# Nanobody mutations against the UPF0102 protein DBX62_10245

The target is the bacterial UPF0102 protein DBX62_10245: MNNIERGKRGEYAALEYLLKQGYVYRDRNFRAAKCEIDLIVMDGDTLVFVEVKARHGSEYGTGREAVTAAKQRNIIKAAQIYAVNTGLIDNFIRFDVIEVDLDTLQVEHIIDAFRLN

The starting nanobody, numbered sequentially along its chain, is: EVQLLESGGGEVQPGGSLRLSCAASGFTFSSYFMSWYRQAPGKQREWVSVISRRGKTKYAESVKGRFTISRDNAKNTLYLQMSSLRAEDTAVYYCAKGNRVFNIRGADYWGQGTLVTVKP

Here is the predicted structure of the unmutated complex.
Amino acid sequence: MNNIERGKRGEYAALEYLLKQGYVYRDRNFRAAKCEIDLIVMDGDTLVFVEVKARHGSEYGTGREAVTAAKQRNIIKAAQIYAVNTGLIDNFIRFDVIEVDLDTLQVEHIIDAFRLN
Amino acid sequence: EVQLLESGGGEVQPGGSLRLSCAASGFTFSSYFMSWYRQAPGKQREWVSVISRRGKTKYAESVKGRFTISRDNAKNTLYLQMSSLRAEDTAVYYCAKGNRVFNIRGADYWGQGTLVTVKP
């Protein structure tokens, strides 16, 4: 399975999980300023930007540890563009990581994985 | 120049109440998220509460149900109503100007702070 197919499988599993938890879908694969946000959902009136990490087995401790500072900065820039473009600039914002085990399709959801600063 | 001037601190008994105010100038107050932070002696500054431009609020778990953040955009003033105060609420409280676009815990500028002491 190539990285594109792995990513799509992981994204579908992550979205299914979020919908079952009561999140509301907004967008996926949003591209801005050379960055891609995998999923964008609502948790009540909080706008949630989700990074999906698809893996075989638990090769690392947490998905949070795998998101570099440079990637965090890029995700934050893209989220700013999305919020301005959609007029959702008075909502609270959160950045989550979802790790998907591609063997079992089990999901680990890391809420509030990184913040502005 | 951005200026944030906190007031309303003082000494209070456990279970008591205080209302903090923050007079803001040097920016368009109504266009920014505003926050309260606090710093107890020997501890790192911690986030307390945030209010959006239009009045949406969030609170740190340790103060939820006891503190109420509010704003008066016409008076360029931020408030923190504190009730059911506990000894662990003793800290210097800071008014903070947030980011215009983002509303998560980020502060561009801080005030000088106002001391709240809850007697044991």
């Amino acid at each position: 399975m190539n990285n594109i197919e792995r990513g799509k499988r992981g994204e579908y599993a992550a979205l299914e999980y979020l919908l079952k938890q009561g999140y509301v879908y907004r967008d996926r694969n949003f591209r801005a300023a050379k960055c891609e946000i995998d999923l964008i959902v609502m948790d009540g009136d909080t706008l949630v930007f989700v990074e999906v990490k698809a893996r075989h087995g638990s090769e690392y401790g947490t998905g949070r540890e795998a998101v570099t500072a440079a990637k965090q900065r890029n995700i934050i820039k893209a989220a700013q563009i999305y919020a301005v473009n959609t007029g959702l600039i008075d909502n609270f914002i959160r950045f989550d990581v979802i790790e998907v085990d591609l063997d079992t399709l089990q999901v680990e959801h890391i809420i509030d994985a990184f913040r502005l600063n | 120049e951005v200026q944030l001037l906190e007031s309303g601190g003082g000494e209070v008994q456990p279970g008591g109440s205080l209302r903090l105010s923050c007079a803001a100038s040097g920016f368009t107050f109504s266009s920014y998220f505003m926050s309260w932070y606090r710093q107890a002696p020997g501890k790192q500054r911690e986030w307390v509460s945030v209010i959006s431009r239009r009045g949406k609020t969030k609170y740190a778990e340790s103060v939820k149900g006891r503190f109420t953040i509010s704003r008066d955009n016409a008076k360029n003033t931020l408030y923190l109503q504190m009730s059911s105060l506990r000894a662990e609420d003793t800290a210097v409280y800071y008014c903070a100007k947030g980011n215009r676009v983002f509303n998560i815990r980020g502060a561009d500028y801080w005030g000088q702070g106002t001391l709240v002491t809850v007697k044991p």

Every structure and outcome here comes from computational prediction, not from laboratory measurement.

## V50->W, S52->T and N103->F

In the starting nanobody, the first reference, CDR2 residue V50 rests on target F92 and S52 hydrogen-bonds to target D90, while N103 in CDR3 grazes target I93. What does enlarging all three do?

Prediction: Binding is expected to stay about the same, so the mutations are not kept. W50 still meets F92, and T52 touches D90 without the hydrogen bond. F103 lies against F92 and pairs its backbone with target N91 and I93. Such gains may be offset elsewhere, as binder F33 leaves target F92 and binder R53 leaves target I89.

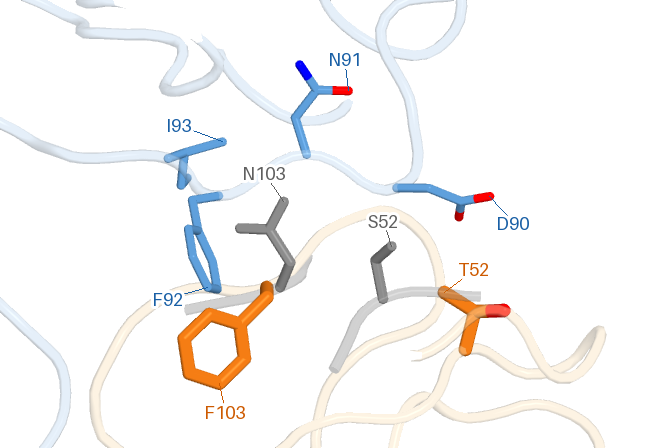
N103->F and S52->T beside target D90, N91, F92 and I93, with old side chains gray, new ones orange and target residues blue. Here and below, any dashes link polar atoms that lie close in one sampled model; the description keeps to bonds found in a majority of the models.

## S52->H, F102->I and R105->D

Binder S52 bonds to target D90. In CDR3, F102 sits against target A79, Q80 and I93, and R105 lies beside the like-charged target R115. How does a charge reversal at 105 fare alongside a larger 52 and a smaller 102?

Prediction: The combination is predicted to impair binding severely and is dropped. No reliable pose emerges, so any benefit of the reversal is hidden. Crowding by histidine near D90 is one possible cause.

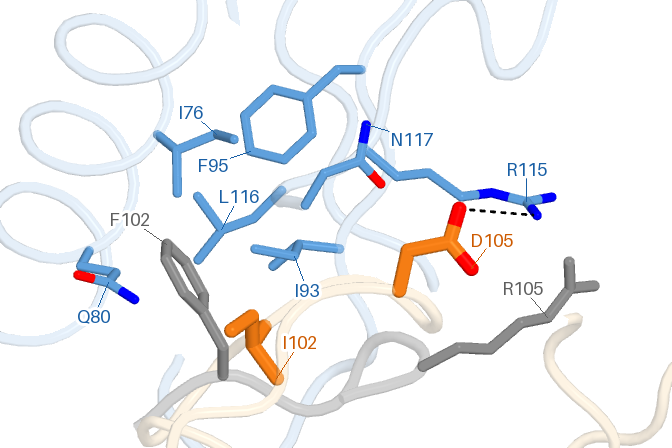
F102->I and R105->D, with target Q80, I93, R115 and L116.

## G106->D

G106 in the binder's CDR3 has no consistent contact with the target. What happens when it gains an acidic side chain?

Prediction: Modelled binding is essentially unchanged, and glycine stays. D106 only brushes target L116 and N117, apparently too lightly to matter in this reference.

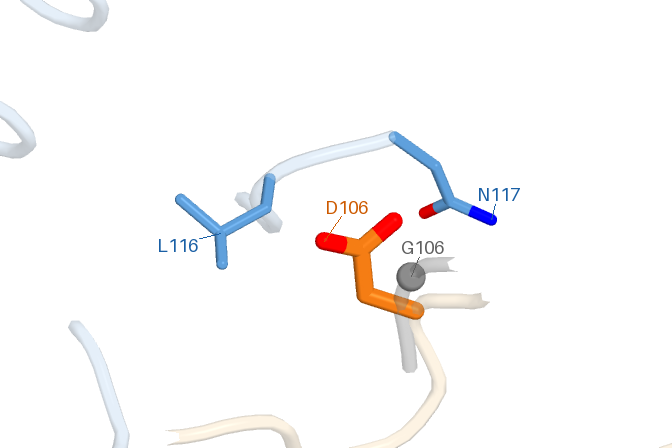
G106->D, with target L116 and N117.

## K56->Y, V101->Y and F102->N

K56 in CDR2 leans on target F92, V101 in CDR3 touches target V84, and F102 covers target A79, Q80 and I93. What comes of two tyrosines and a polar residue at 102?

Prediction: This variant is predicted to impair binding greatly, leaving the reference in place. Its pose is uncertain. Asparagine may suit the largely nonpolar patch poorly, but the tyrosines could also contribute.

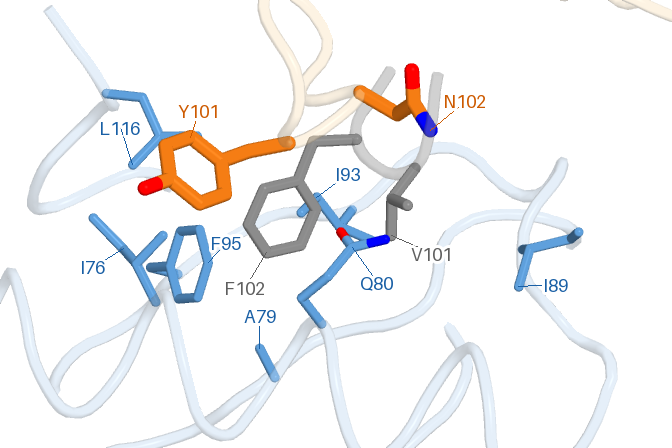
F102->N and V101->Y, with target I76, A79, Q80 and I93.

## F33->H, S52->K and N103->Y

F33 in CDR1 contacts target D90 and F92, S52 bonds to that same aspartate, and N103 skims target I93. How does the interface respond when these mutations put a lysine near D90?

Prediction: They are predicted to impair binding sharply and are discarded. The nanobody cannot be placed with confidence. Lysine's length may outweigh its attraction to aspartate, though its effect is not isolated.

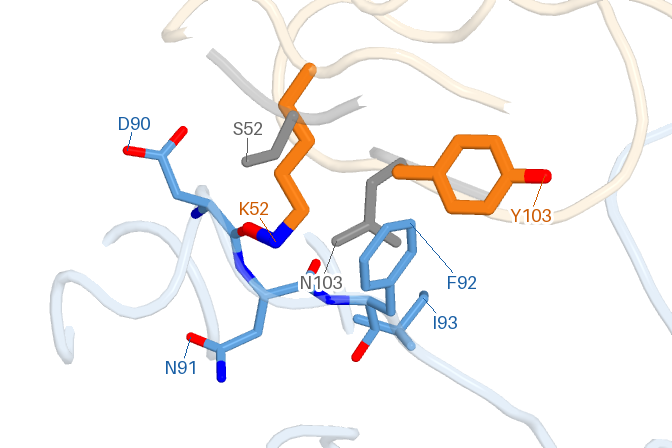
S52->K and N103->Y, with target D90, N91, F92 and I93.

## N103->S, I104->V and R105->S

In CDR3, N103 and I104 lightly touch target I93, I104 also grazes target R115 and L116, and R105 rests against R115. Does shortening all three matter?

Prediction: Little changes in predicted binding, and the reference stands. S103 brushes target F92 and L116, V104 has no stable partner, and S105 still meets R115. The original side chains seem to contribute little, and removing the like charge brings no evident gain.

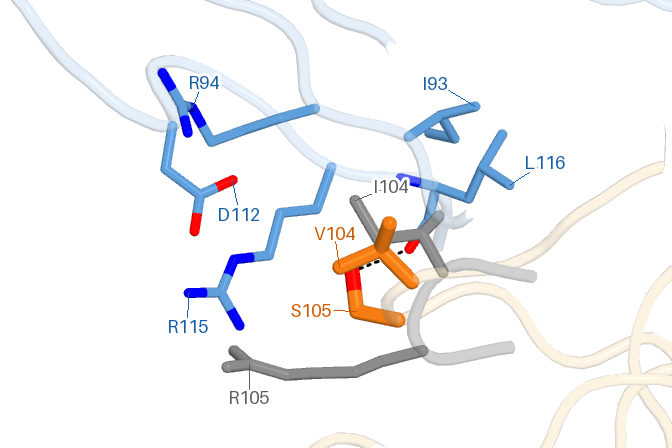
I104->V and R105->S, with target I93, D112, R115 and L116.

## R53->N, R54->K and I104->Y

R53 in CDR2 forms a salt bridge with target D90 and hydrogen-bonds to the backbone of target I89. Binder R54 lies against D90, while I104 has only glancing contacts. What follows from replacing both arginines and making 104 aromatic?

Prediction: The set is predicted to impair binding and is not adopted. There is no dependable pose to inspect. Losing the R53 salt bridge is a plausible cause, since asparagine is short and uncharged.

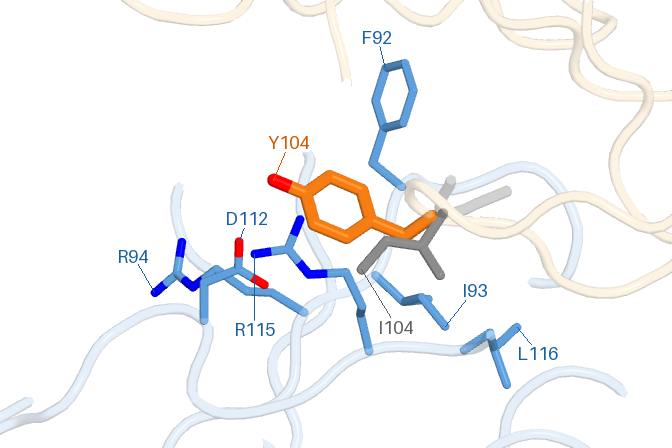
I104->Y, with target F92, I93, R115 and L116.

## R53->T, N103->P and I104->L

Binder R53 engages target I89 and D90, whereas N103 and I104 only just reach target I93. What do threonine in CDR2 and a proline-leucine pair in CDR3 do?

Prediction: Together they are predicted to impair binding, so none is kept. The binding geometry is unresolved. Threonine cannot make the salt bridge, and proline may also restrict the shape of CDR3.

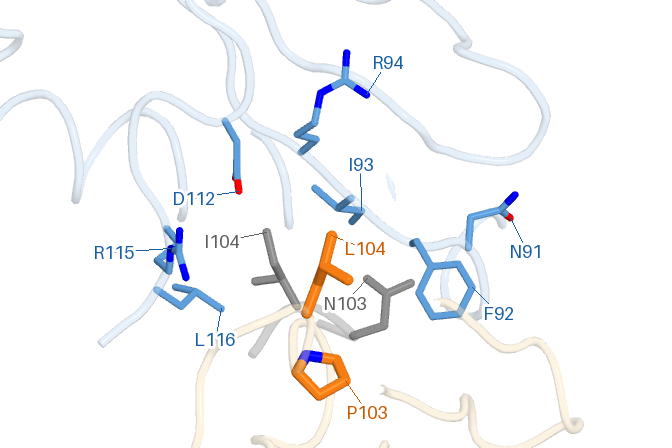
I104->L and N103->P, with target N91, F92, I93 and L116.

## V50->F, R53->K and R100->M

Binder V50 touches target F92, R53 pairs with target D90, and R100 in CDR3 has no regular partner. How does a variant fare that changes all three but keeps a positive charge at 53?

Prediction: It is predicted to impair binding and is set aside, with no trustworthy pose. Position 50 accepts tryptophan in another variant, so suspicion leans toward 53, where lysine lacks arginine's broad hydrogen-bonding group. An indirect role for R100 remains possible.

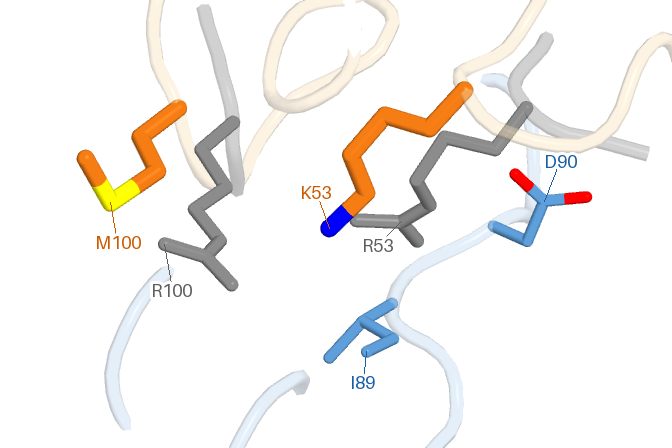
R53->K and R100->M, with target I89 and D90.

## R54->G

R54 in the binder's CDR2 lies against target D90. What is the effect of removing its side chain?

Prediction: Computed binding holds roughly level, and the reference keeps arginine. G54 hydrogen-bonds to D90 through its backbone, while binder R53 loses its bond to target I89. Neither that bond nor the side chain at 54 appears essential.

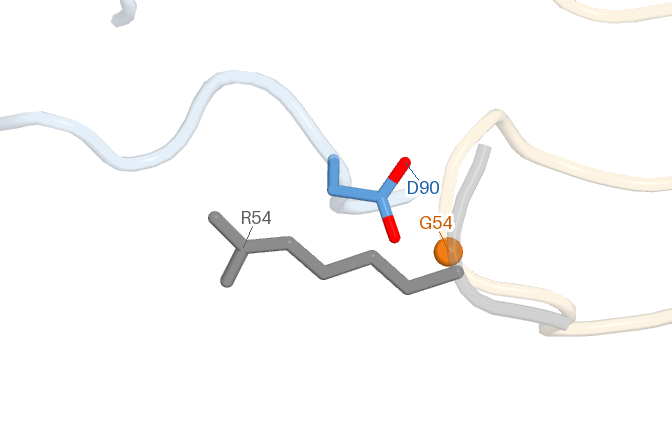
R54->G, with target D90.

## F33->Y, V101->G and R105->Q

Binder F33 meets target D90 and F92, V101 meets target V84, and R105 meets target R115. What results from adding a hydroxyl, removing a side chain and neutralizing a charge, respectively?

Prediction: These mutations are predicted to impair binding and are left behind. Without a settled pose, the contacts cannot show which is responsible.

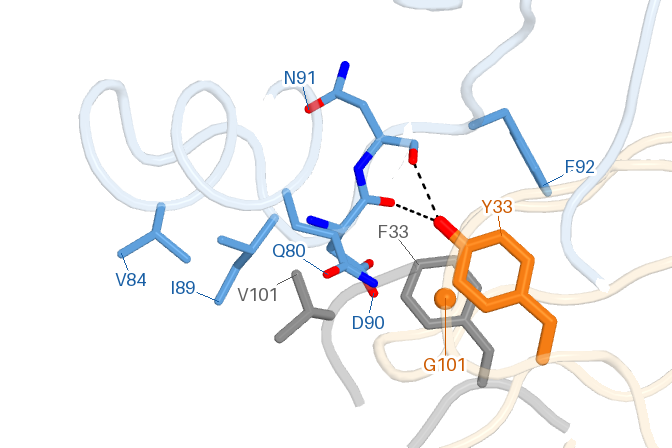
F33->Y and V101->G, with target V84, D90 and F92.

## S52->M

The small S52 in CDR2 hydrogen-bonds to target D90. How does methionine fare as the only mutation?

Prediction: On its own, it is predicted to impair binding severely, and serine stays. No clear pose is found. Threonine gives up the hydrogen bond in a variant that holds level, whereas every variant with histidine, lysine or methionine here does badly. Limited room is therefore the likelier explanation.

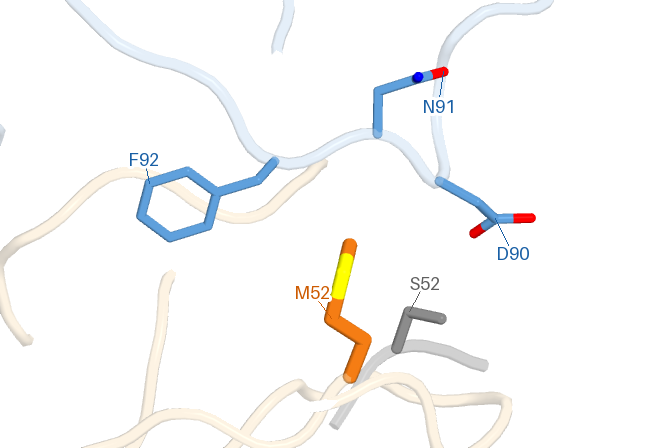
S52->M, with target D90, N91 and F92.

## F33->Y

The ring of binder F33 rests on target D90 and F92. Does a single added hydroxyl make a difference?

Prediction: Even this addition is predicted to impair binding, so phenylalanine remains. The pose is uncertain, but the hydroxyl may crowd the target loop or be buried without a partner. It could also account for the result of the earlier variant containing Y33.

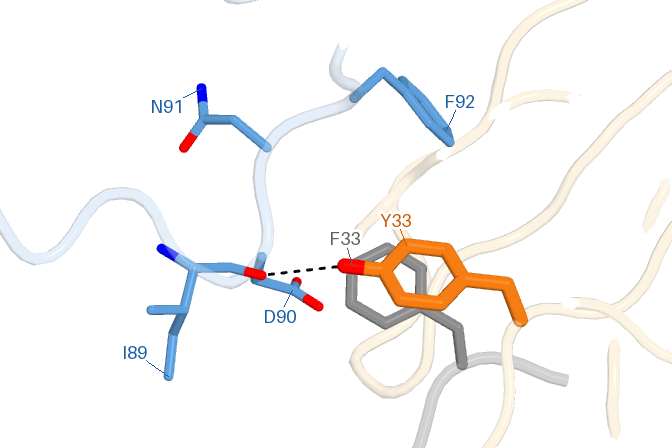
F33->Y, with target I89, D90, N91 and F92.

## K56->R, V101->W and F102->G

Binder K56 contacts target F92, V101 contacts target V84, and F102 contacts target A79, Q80 and I93. What happens when arginine replaces lysine and the aromatic bulk of CDR3 shifts back one position?

Prediction: The variant is predicted to improve binding and becomes the reference. R56 keeps F92, reaches target N91, and gains a salt bridge to target D90 and a hydrogen bond to its backbone. W101 spreads over target Q80, V84 and L116, while G102 pairs backbone to backbone with I93 in a target strand. Binder K58 adds a salt bridge to target D45.

Glycine may let the loop approach the strand while tryptophan takes over the nonpolar contact, but no single mutation can be credited.

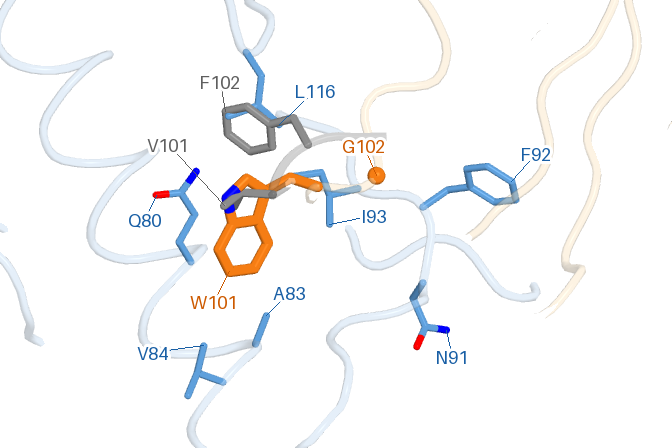
F102->G and V101->W, with the old binder overlaid on the new pose beside target Q80, V84, I93 and L116.

## R56->K, G102->F and N103->P

In the new reference, R56 engages target D90, N91 and F92, G102 bonds to target I93, and N103 rests on target L116. What if 56 and 102 revert while 103 becomes proline?

Prediction: Doing so is predicted to impair binding, and the reference is retained. K56 touches only F92, as does P103. F102 covers target A79, Q80, I93 and L116 but lacks the backbone bond. The lost polar contacts plausibly matter, although proline confounds the comparison.

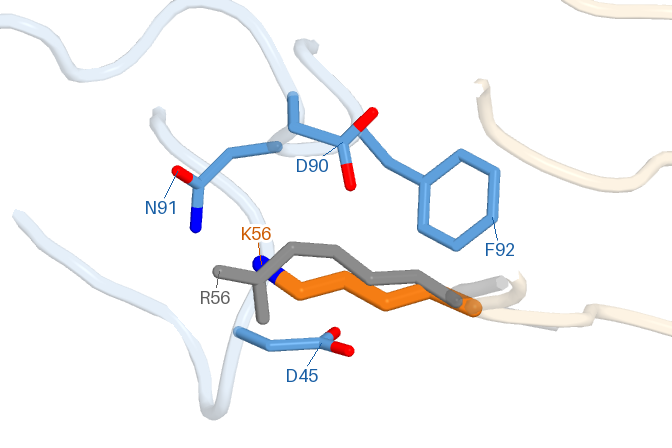
R56->K, with target D45, D90, N91 and F92.

## R54->L

Binder R54 now both touches target D90 and bonds to it through the backbone. How does a nonpolar side chain do here?

Prediction: No real shift in binding is predicted, so the reference is unchanged. L54 makes the same contacts. As with glycine, this suggests that the backbone does the work at 54.

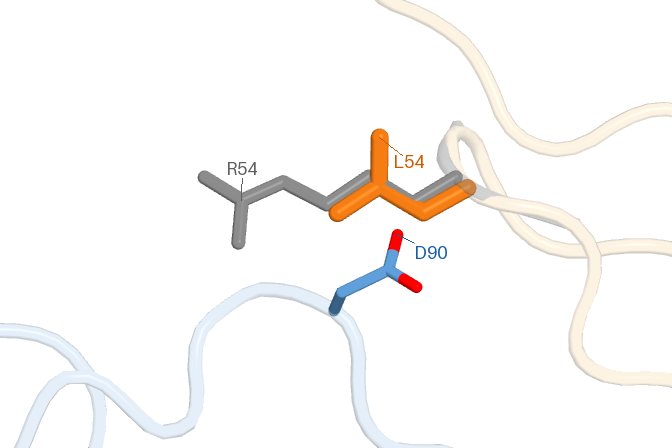
R54->L, with target D90.

## R54->L, N99->F and N103->G

Binder R54 contacts target D90. In CDR3, N99 has no lasting contact and N103 lies on target L116. What does leucine at 54 do together with a ring at 99 and glycine at 103?

Prediction: The trio is predicted to improve binding, and all three enter the reference. L54 preserves the D90 contacts, F99 settles against target L116 and N117, and G103 only skims the surface. Binder W101 trades target V84 for A79, I89 and I93, while binder R53 and K58 lose hydrogen bonds to target I89 and T46, respectively.

Since R54->L alone is neutral, the gain probably comes from CDR3, through added nonpolar contact, a more pliable loop or both.

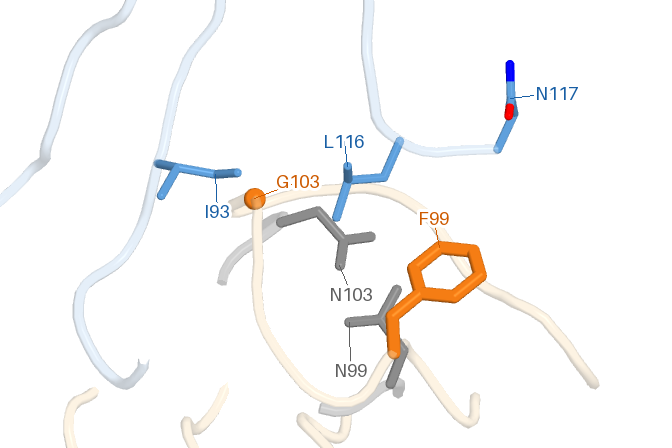
N103->G and N99->F, with target I93, L116 and N117.

## G106->D alongside F99, W101, G102 and G103

Binder G106 still lacks a steady partner on the target. What does aspartate do in the remodelled CDR3?

Prediction: Here it is predicted to improve binding, and it is kept. D106 rests against target L116 and hydrogen-bonds to its backbone. Binder R105 gains a salt bridge to target D112, the backbone of binder A107 bonds to target N117, and binder R56 presses against target D90.

The same mutation is neutral in the starting nanobody, so the intervening mutations probably position the loop to engage the end of the target chain.

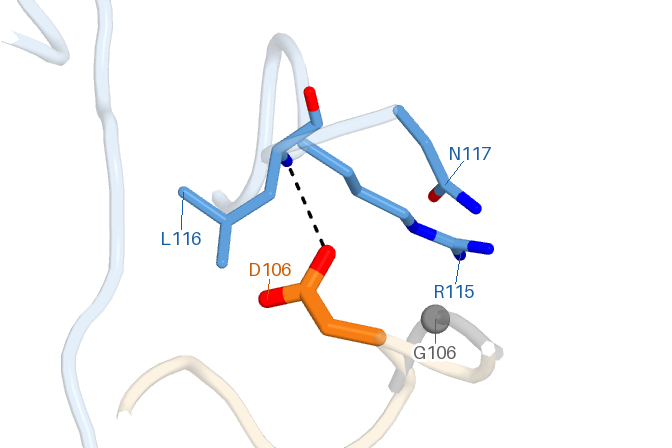
G106->D, with target R115, L116 and N117.

## What this target wants from a binder

The best design carries R54->L, K56->R, N99->F, V101->W, F102->G, N103->G and G106->D. It is predicted to bind far better than the start, with a confidently modelled interface.

Its sequence is: EVQLLESGGGEVQPGGSLRLSCAASGFTFSSYFMSWYRQAPGKQREWVSVISRLGRTKYAESVKGRFTISRDNAKNTLYLQMSSLRAEDTAVYYCAKGFRWGGIRDADYWGQGTLVTVKP

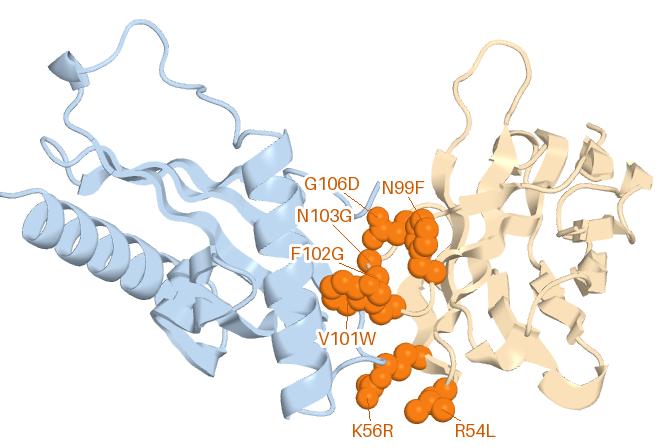
The whole final complex, with the target pale blue, the binder pale orange and side chains that differ from the start as orange spheres.

Around target D90 and F92, the predictions favor phenylalanine at binder position 33, a nonpolar residue at 50 and a small one at 52. Positive side chains at binder R53, R56 and K58 complement target D90 and D45. Position 54 is permissive, apparently because it bonds through its backbone.

In CDR3, they favor W101 on the largely nonpolar patch around target I76, A79, I89 and I93, with glycine at 102 pairing with the target strand and another glycine at 103. Binder F99 and D106 hold the target's end at L116 and N117. These preferences emerge in combination, and D106 helps only in the remodelled design.

The predictions argue most directly against a long or bulky side chain at 52 and tyrosine at 33. Replacing R53 or placing proline at 103 also looks unfavorable, though neither is tested alone.